# Shaping a minibinder against a cyanobacterial phycobilisome protein

The starting design is a 71-residue minibinder that lays one long helix across its target, a phycobilisome protein from Cyanobacteriota, with two strands adding contacts alongside. All structures and binding effects described here are computed predictions, and none has been measured.

Target sequence: MDAKVKELIDRAQERYLKANELDALDRYVQSLPTRLQLYRQLRDREIPIMQAVADRVVEDLPSDETPNIEKGIRNLALVMRYCAMGMLLNDEGFLKERLLGWLEQVMSQPSMRKVNDSLYKNLNQVLRQELNADQLALMQPLITAAQVTLIY

Starting design: GSEIKKKRKEFKLGDDEYLVVDPYYDDEEIYVEAYYESDDDEIDEEDKEIIELLAKIIVAVYYVEGIQIRR

Folding the sequences together gives this model.
Amino acid sequence: MDAKVKELIDRAQERYLKANELDALDRYVQSLPTRLQLYRQLRDREIPIMQAVADRVVEDLPSDETPNIEKGIRNLALVMRYCAMGMLLNDEGFLKERLLGWLEQVMSQPSMRKVNDSLYKNLNQVLRQELNADQLALMQPLITAAQVTLIY
Amino acid sequence: GSEIKKKRKEFKLGDDEYLVVDPYYDDEEIYVEAYYESDDDEIDEEDKEIIELLAKIIVAVYYVEGIQIRR
Repeated sequence: MDAKVKELIDRAQERYLKANELDALDRYVQSLPTRLQLYRQLRDREIPIMQAVADRVVEDLPSDETPNIEKGIRNLALVMRYCAMGMLLNDEGFLKERLLGWLEQVMSQPSMRKVNDSLYKNLNQVLRQELNADQLALMQPLITAAQVTLIY
Repeated sequence: GSEIKKKRKEFKLGDDEYLVVDPYYDDEEIYVEAYYESDDDEIDEEDKEIIELLAKIIVAVYYVEGIQIRR
């Protein structure tokens, strides 16, 4: 947040930015109303989205996995909040920094592997129903980065 | 000379909800302010924090682009 603002200013003071760098900053600024609308939508729809994912995972897995599914859903909701903020900031580094450490270790436990595989599969399916193509394009890099970081 | 300057811009965030960016030039120095404008008198704390963050980002980008133009 403040670090991103400081980095932008520091870079511009060190050298001239190229035309493509300025264009990228302008495109990002122009996208902010759309990104905010998406962020608000994901926040407001968090419970229905997580419930839809949970319902699908419950159908995929044996009933004795229910405690692991509940734990995984709570973790997935946190991951999605970080993905939404990373999308708003256009910053995968923010996402990776927040996912390193405790959350990565908790989600990569062998006992959670089947549940996590099903969670991310079903999250991708639910989001295709929830979001349009432009919104998916904004979120997909963050979700992919989270899946790679947490599962492998 | 100031050939190309950043201009005031309104970013529509929702119905009757705007974030206004207002650059100002004085002696080739750029100054940038941002204002949140809404007809709705209720805004939750999370939205307020996010809008303040976006305002800071937009101000920073306008500032960065403004100092690149001065050369």

The middle of the interface is hydrophobic: binder I50, L53, L54, I57, I58 and V61 cover target L25, Y28, V29, L32, L36, Y39, L88 and L89. From a strand, binder F11 and L13 reach target V29, P33 and L36. At one end, binder E17, E46 and D47 form salt bridges with the target's R40 and R43. At the other, binder Q68 and R71 rest against the target loop carrying Y16 and L17.

## Round 1: K12E

Does K12E compromise predicted binding relative to the starting design? Yes, it compromises it, and the starting design remains the baseline.

Whether lysine or glutamate, this strand residue only grazes target P33. The substitution reverses a charge, but the contacts do not explain the loss.

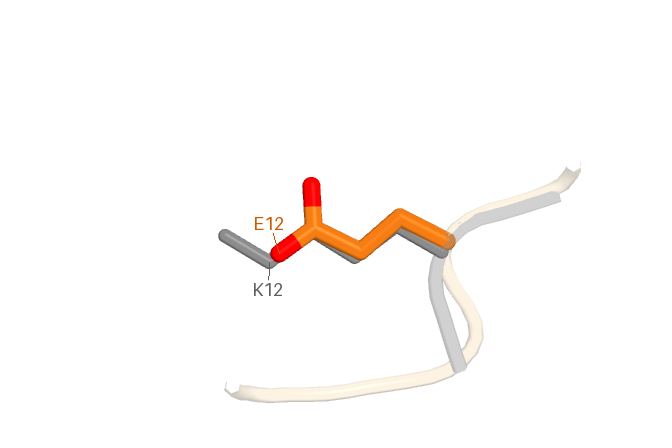
Binder K12E, with the old side chain in gray and the new in orange; target residues, blue in the close-ups, are too distant to appear here. The close-ups each come from a single predicted structure, whose polar contacts are dashed; the text follows the consensus of the predictions, so the two can differ.

## Round 2: A60K+E65I

Does A60K+E65I improve binding, or is it a liability? It is predicted to improve binding, and both substitutions enter the baseline.

Binder A60 has no consistent partner, whereas K60 lies against target I9, plausibly using its long hydrocarbon stem. Binder E65 sits near target D26, another negative charge, while the uncharged I65 brushes target L22. Added packing and relief of repulsion could each help, though their shares cannot be separated.

Elsewhere, the binder's L13 backbone gains a hydrogen bond to target R40, and binder Y62 gains one to target Q30. Binder V64 loses contact with target A12.

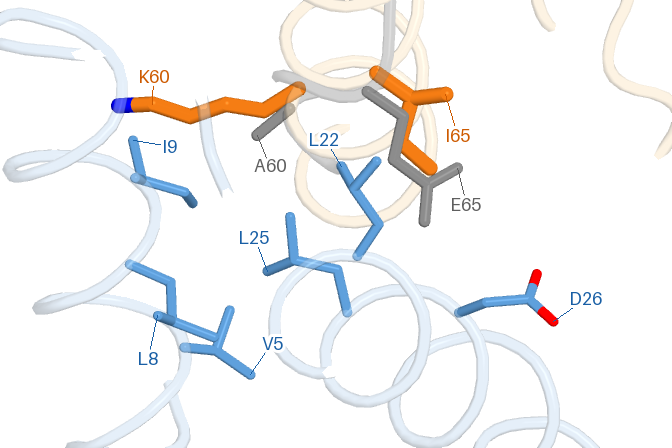
Binder A60K+E65I among target V5, L8, I9, L22, L25 and D26.

## Round 3: D44Q+D47E

Is the D44Q+D47E variant worse at binding than the baseline? Yes, it is modelled as worse and is set aside.

Binder position 44 skims target R43 either way. Binder D47 bridges both target R40 and R43, while the longer E47 keeps only the R43 bridge and engages target Y39. The binder's L13 backbone also loses its bond to R40. This suggests that the placement of the acid matters, although neither substitution is tested alone.

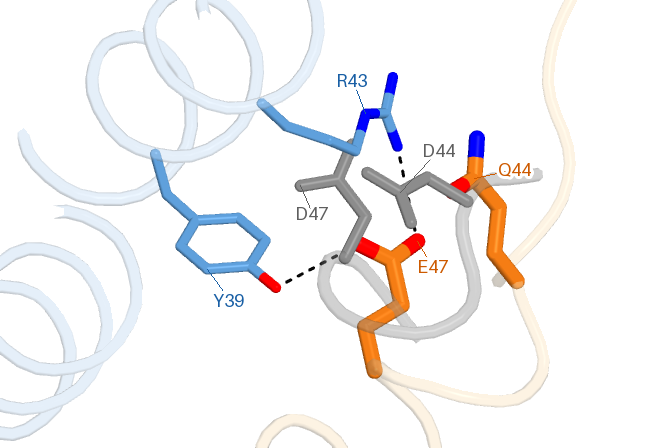
Binder D44Q+D47E near target Y39 and R43, with the old binder superimposed on the new pose.

## Round 4: I51F

Is the I51F variant worth synthesizing if the goal is tighter binding? No, it is predicted to bind far worse, so I51 stays.

Binder I51 sits at the fringe of target L36 and R40. Phenylalanine makes fuller contact with L36, but the hydrogen bonds from binder L13 and Y62 to target R40 and Q30 disappear. The bulky ring may win its own contact by shifting the surrounding interface.

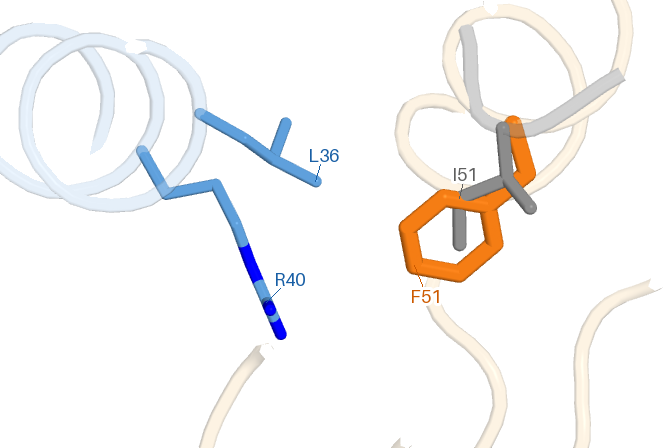
Binder I51F beside target L36 and R40.

## Round 5: G14N+R71Y

What does G14N+R71Y do to the binder's affinity for the target? It sharply lowers the computed affinity, and the baseline holds.

Binder position 14 trades a glancing contact with target Q37 for one with R40. At the binder's tail, Y71 still leans on target Y16 but lacks the backbone hydrogen bond that R71 makes. Hydrogen bonds from binder L13 to target R40 and from binder E46 to target Y39 also go, and new polar contacts with target D26 apparently do not compensate. The strand may need glycine's conformational freedom, but this pair cannot establish that.

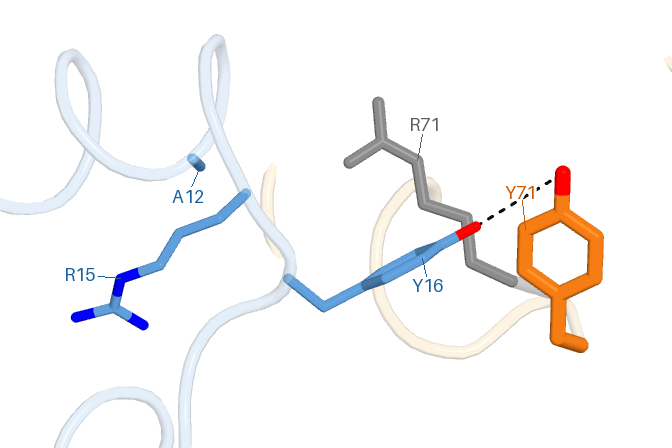
Binder R71Y with target A12, R15 and Y16.

## Round 6: E17H+E46S

How does binding shift, if at all, with E17H+E46S? It shifts downward in the prediction, and neither substitution is kept.

Binder H17 has no lasting contact to replace the salt bridge from E17 to target R40. Binder E46 bridges target R43 and hydrogen-bonds to target Y39, whereas the short S46 scarcely reaches R43. Withdrawing two acids from a positively charged patch is the likely cost.

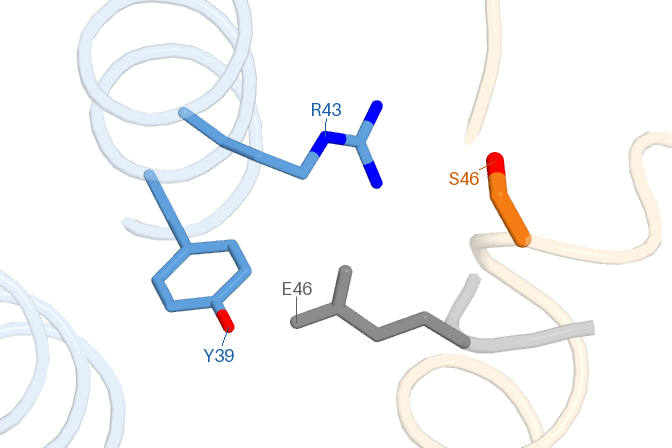
Binder E46S next to target Y39 and R43.

## Round 7: L13H

Does L13H compromise binding relative to the baseline? Yes, it is predicted to compromise it severely, and L13 is retained.

Binder L13 nestles against target P33 and L36 while its backbone bonds to target R40. The variant cannot be placed reliably on the target, so its contacts are unknown. A polar histidine ring is probably a poor partner for this nonpolar patch.

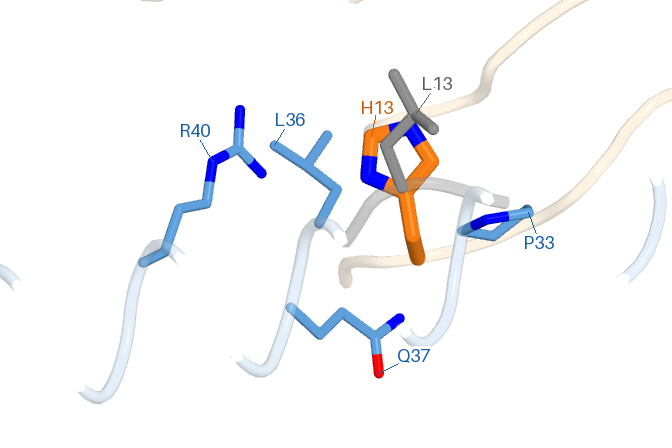
Binder L13H, overlaid on the earlier design's pose, with target P33, L36, Q37 and R40.

## Round 8: I50Q+L54F

Does I50Q+L54F improve binding, or is it a liability? It is a large predicted liability and is dropped.

Binder I50 covers target Y39 and M85, while the polar Q50 meets target L88 instead. Binder F54 keeps leucine's partners, target L32, L36 and L88, but neighbouring binder L53 comes away from target L89. Polarity at 50, extra bulk at 54, or both may disturb the hydrophobic centre.

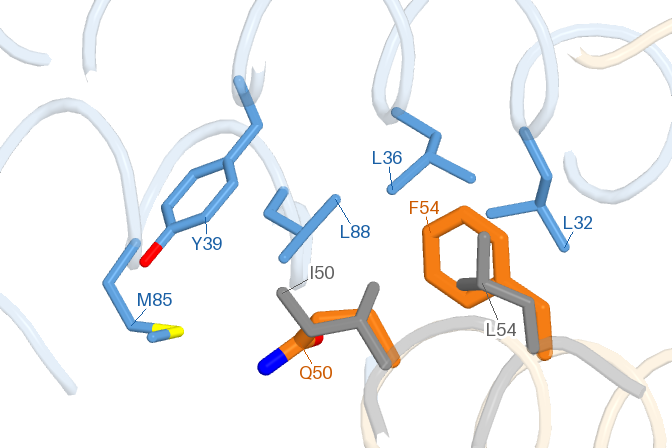
Binder I50Q+L54F facing target L32, L36, Y39, M85 and L88.

## Round 9: D47L+R71N

Is the D47L+R71N variant worse at binding than the baseline? Yes, its computed binding is worse, so the baseline is unchanged.

Binder L47 lies against target L36 and R40 but cannot make aspartate's salt bridges to R40 and R43. Binder N71 lets go of target Y16. Although binder D44 picks up a bridge to R40 and the strand backbone bonds to target Q37, packing against target L32 and L89 thins. Either substitution could be responsible.

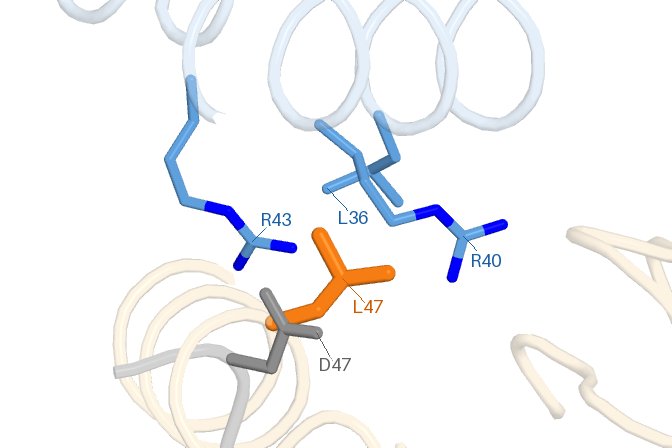
Binder D47L alongside target L36, R40 and R43.

## Round 10: Y62F+R71Y

Is the Y62F+R71Y variant worth synthesizing for tighter binding? Probably not; predicted binding looks about the same, and the pair is not adopted.

Without a hydroxyl, binder F62 loses the hydrogen bond to target Q30 and only brushes target V29. Binder Y71 here preserves both the packing and the backbone bond with target Y16, and binder I65 gains contact with target L25. Tyrosine at 71 thus seems tolerable, which casts suspicion on G14N in round 5 without isolating it.

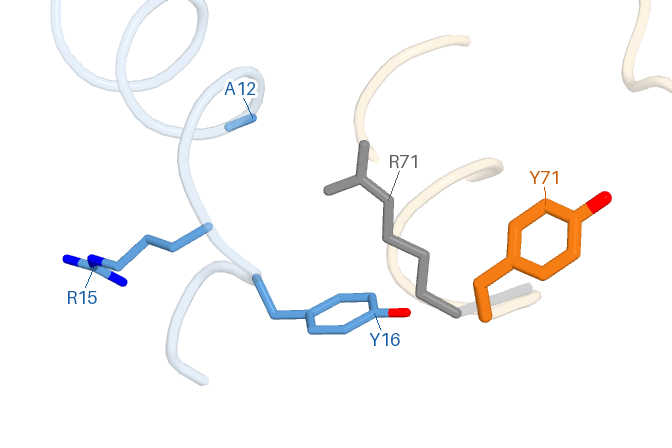
Binder R71Y near target A12, R15 and Y16.

## Round 11: V61A

What does V61A do to affinity for the target? It lowers the predicted affinity greatly, and V61 stays.

Binder V61 spans target L25 and V29, but alanine reaches only L25. Binder Y62 and V64 gain contacts nearby, while binder L13, L54 and I57 lose theirs with target P33, L32 and Y28, respectively. Valine's two extra methyl groups appear to fill a space that helps seat the whole helix.

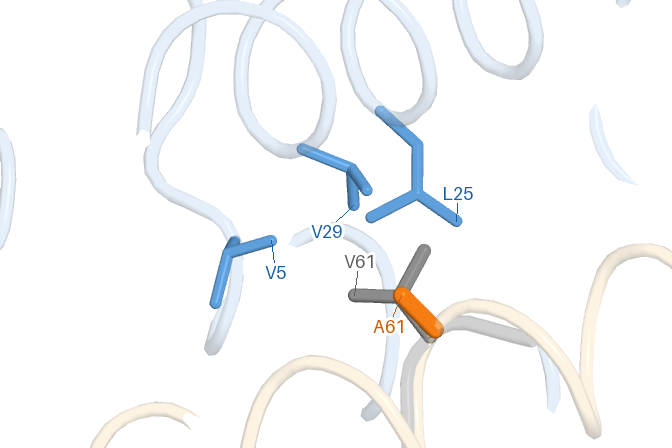
Binder V61A with target V5, L25 and V29.

## Round 12: I58P

How, if at all, does binding shift with I58P? Modelled binding shifts steeply downward, and the substitution is discarded.

Binder I58 presses against target V29 and L32 from the middle of the helix. No trustworthy bound arrangement emerges for the variant. Proline lacks the backbone hydrogen that helical bonding needs, so it may distort the helix as well as remove isoleucine's packing.

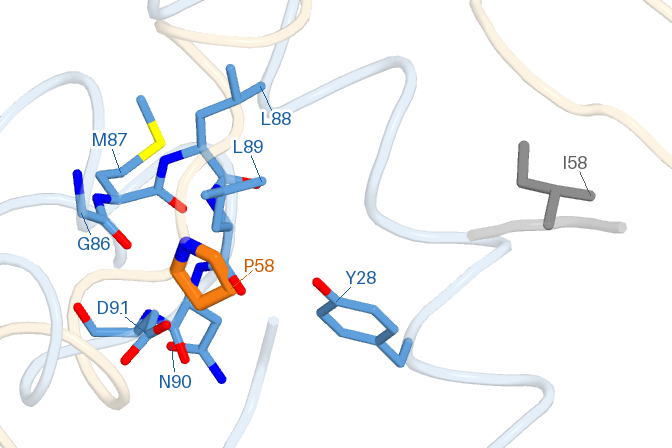
Binder I58P, overlaid on the earlier design's pose, with target Y28 and G86 through D91.

## Round 13: E46D+I58R

Does E46D+I58R compromise binding relative to the baseline? Yes, the predicted loss is large, and neither substitution carries forward.

The variant's position on the target is too uncertain to read contacts from. Arginine at binder 58 would bring a long, charged side chain to nonpolar target V29 and L32. The shorter acid at binder 46 might also struggle to reach target Y39 and R43.

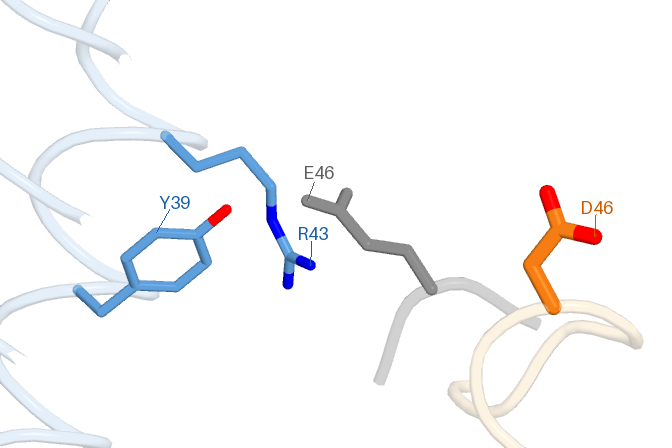
Binder E46D, overlaid on the earlier design's pose, beside target Y39 and R43.

## Round 14: G14H+I50H

Does G14H+I50H improve binding, or is it a liability? It is computed to be a serious liability, and the baseline stands.

In the baseline, binder G14 lies just within reach of target Q37, and binder I50 contacts target Y39 and M85. The variant yields no dependable complex. As in rounds 5 and 8, the result fits a preference for glycine at 14 or a nonpolar residue at 50, but neither position is changed alone.

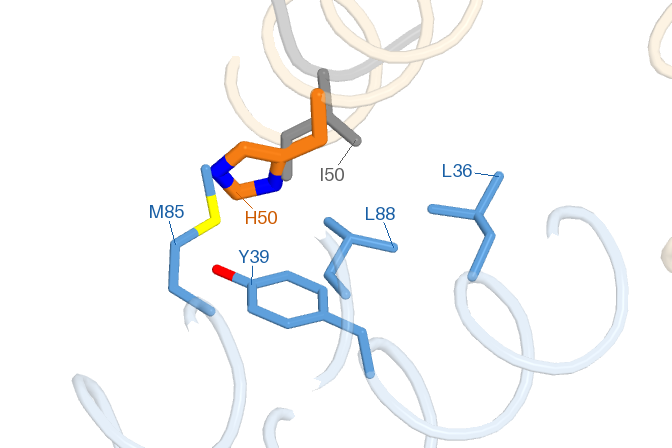
Binder I50H with target L36, Y39, M85 and L88.

## Round 15: L13M+D44Q

Is the L13M+D44Q variant worse at binding than the baseline? No, they are predicted to be comparable, and the baseline is kept.

Binder M13 reproduces leucine's contacts with target P33 and L36 and its backbone bond to target R40. Set beside L13H, this suggests that the site prefers a flexible hydrophobic side chain. Binder Q44, like D44, hardly meets target R43, which makes D47E the likelier cause of the loss in round 3.

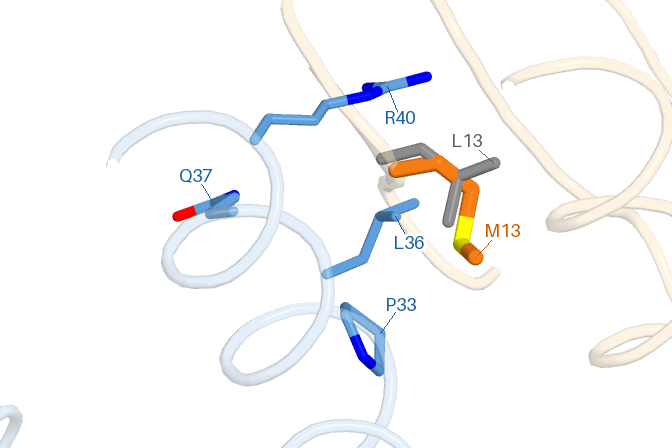
Binder L13M against target P33, L36, Q37 and R40.

## Round 16: Q68S

Is the Q68S variant worth synthesizing if the goal is tighter binding? Yes, likely so; it is predicted to bind better and becomes the baseline.

Binder S68 gives up glutamine's packing against target Y16 and L17, yet keeps the hydrogen bond to the L17 backbone and the contact with target L22. Binder I65 now settles onto target L22 and L25, and binder Y62 onto target V29. The smaller side chain may let this end of the helix sit more snugly while preserving its polar anchor.

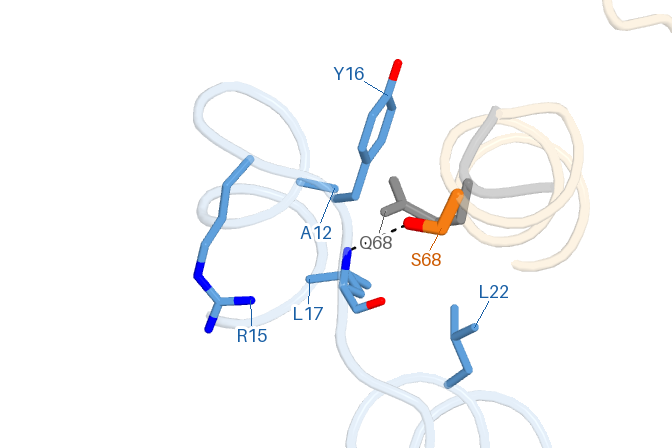
Binder Q68S among target A12, R15, Y16, L17 and L22.

## What this target wants from a binder

The best design overall carries A60K+E65I+Q68S. It is predicted to bind better than the start, and its interface is modelled with confidence.

Final design: GSEIKKKRKEFKLGDDEYLVVDPYYDDEEIYVEAYYESDDDEIDEEDKEIIELLAKIIVKVYYVIGISIRR

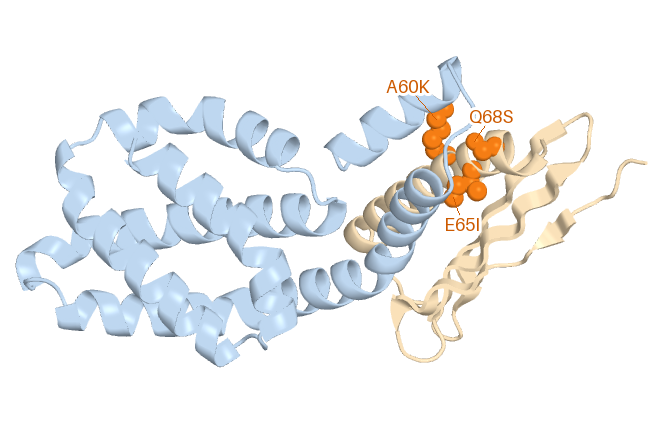
The whole final complex, with the target in pale blue, the binder in pale orange and the side chains that differ from the start as orange spheres.

The predictions favor an aliphatic helix face at binder 50, 53, 54, 57, 58 and 61, matched in size to the target's nonpolar surface and flanked by leucine or methionine at binder 13. They favor keeping the acids E17, E46 and D47 on the binder opposite target R40 and R43. Toward the other end, they favor binder K60 against target I9 together with a nonpolar 65 near target L22 and L25, and a small hydrogen-bonding residue at binder 68. Arginine or tyrosine at binder 71 can maintain contact with target Y16.

Among single substitutions in the binder, the predictions argue against glutamate at 12, histidine at 13, phenylalanine at 51, proline at 58 and alanine at 61. With less certainty, since the evidence comes from pairs, they discourage replacing G14, removing or resizing the interface acids, and putting polar, charged or bulkier side chains into the hydrophobic centre.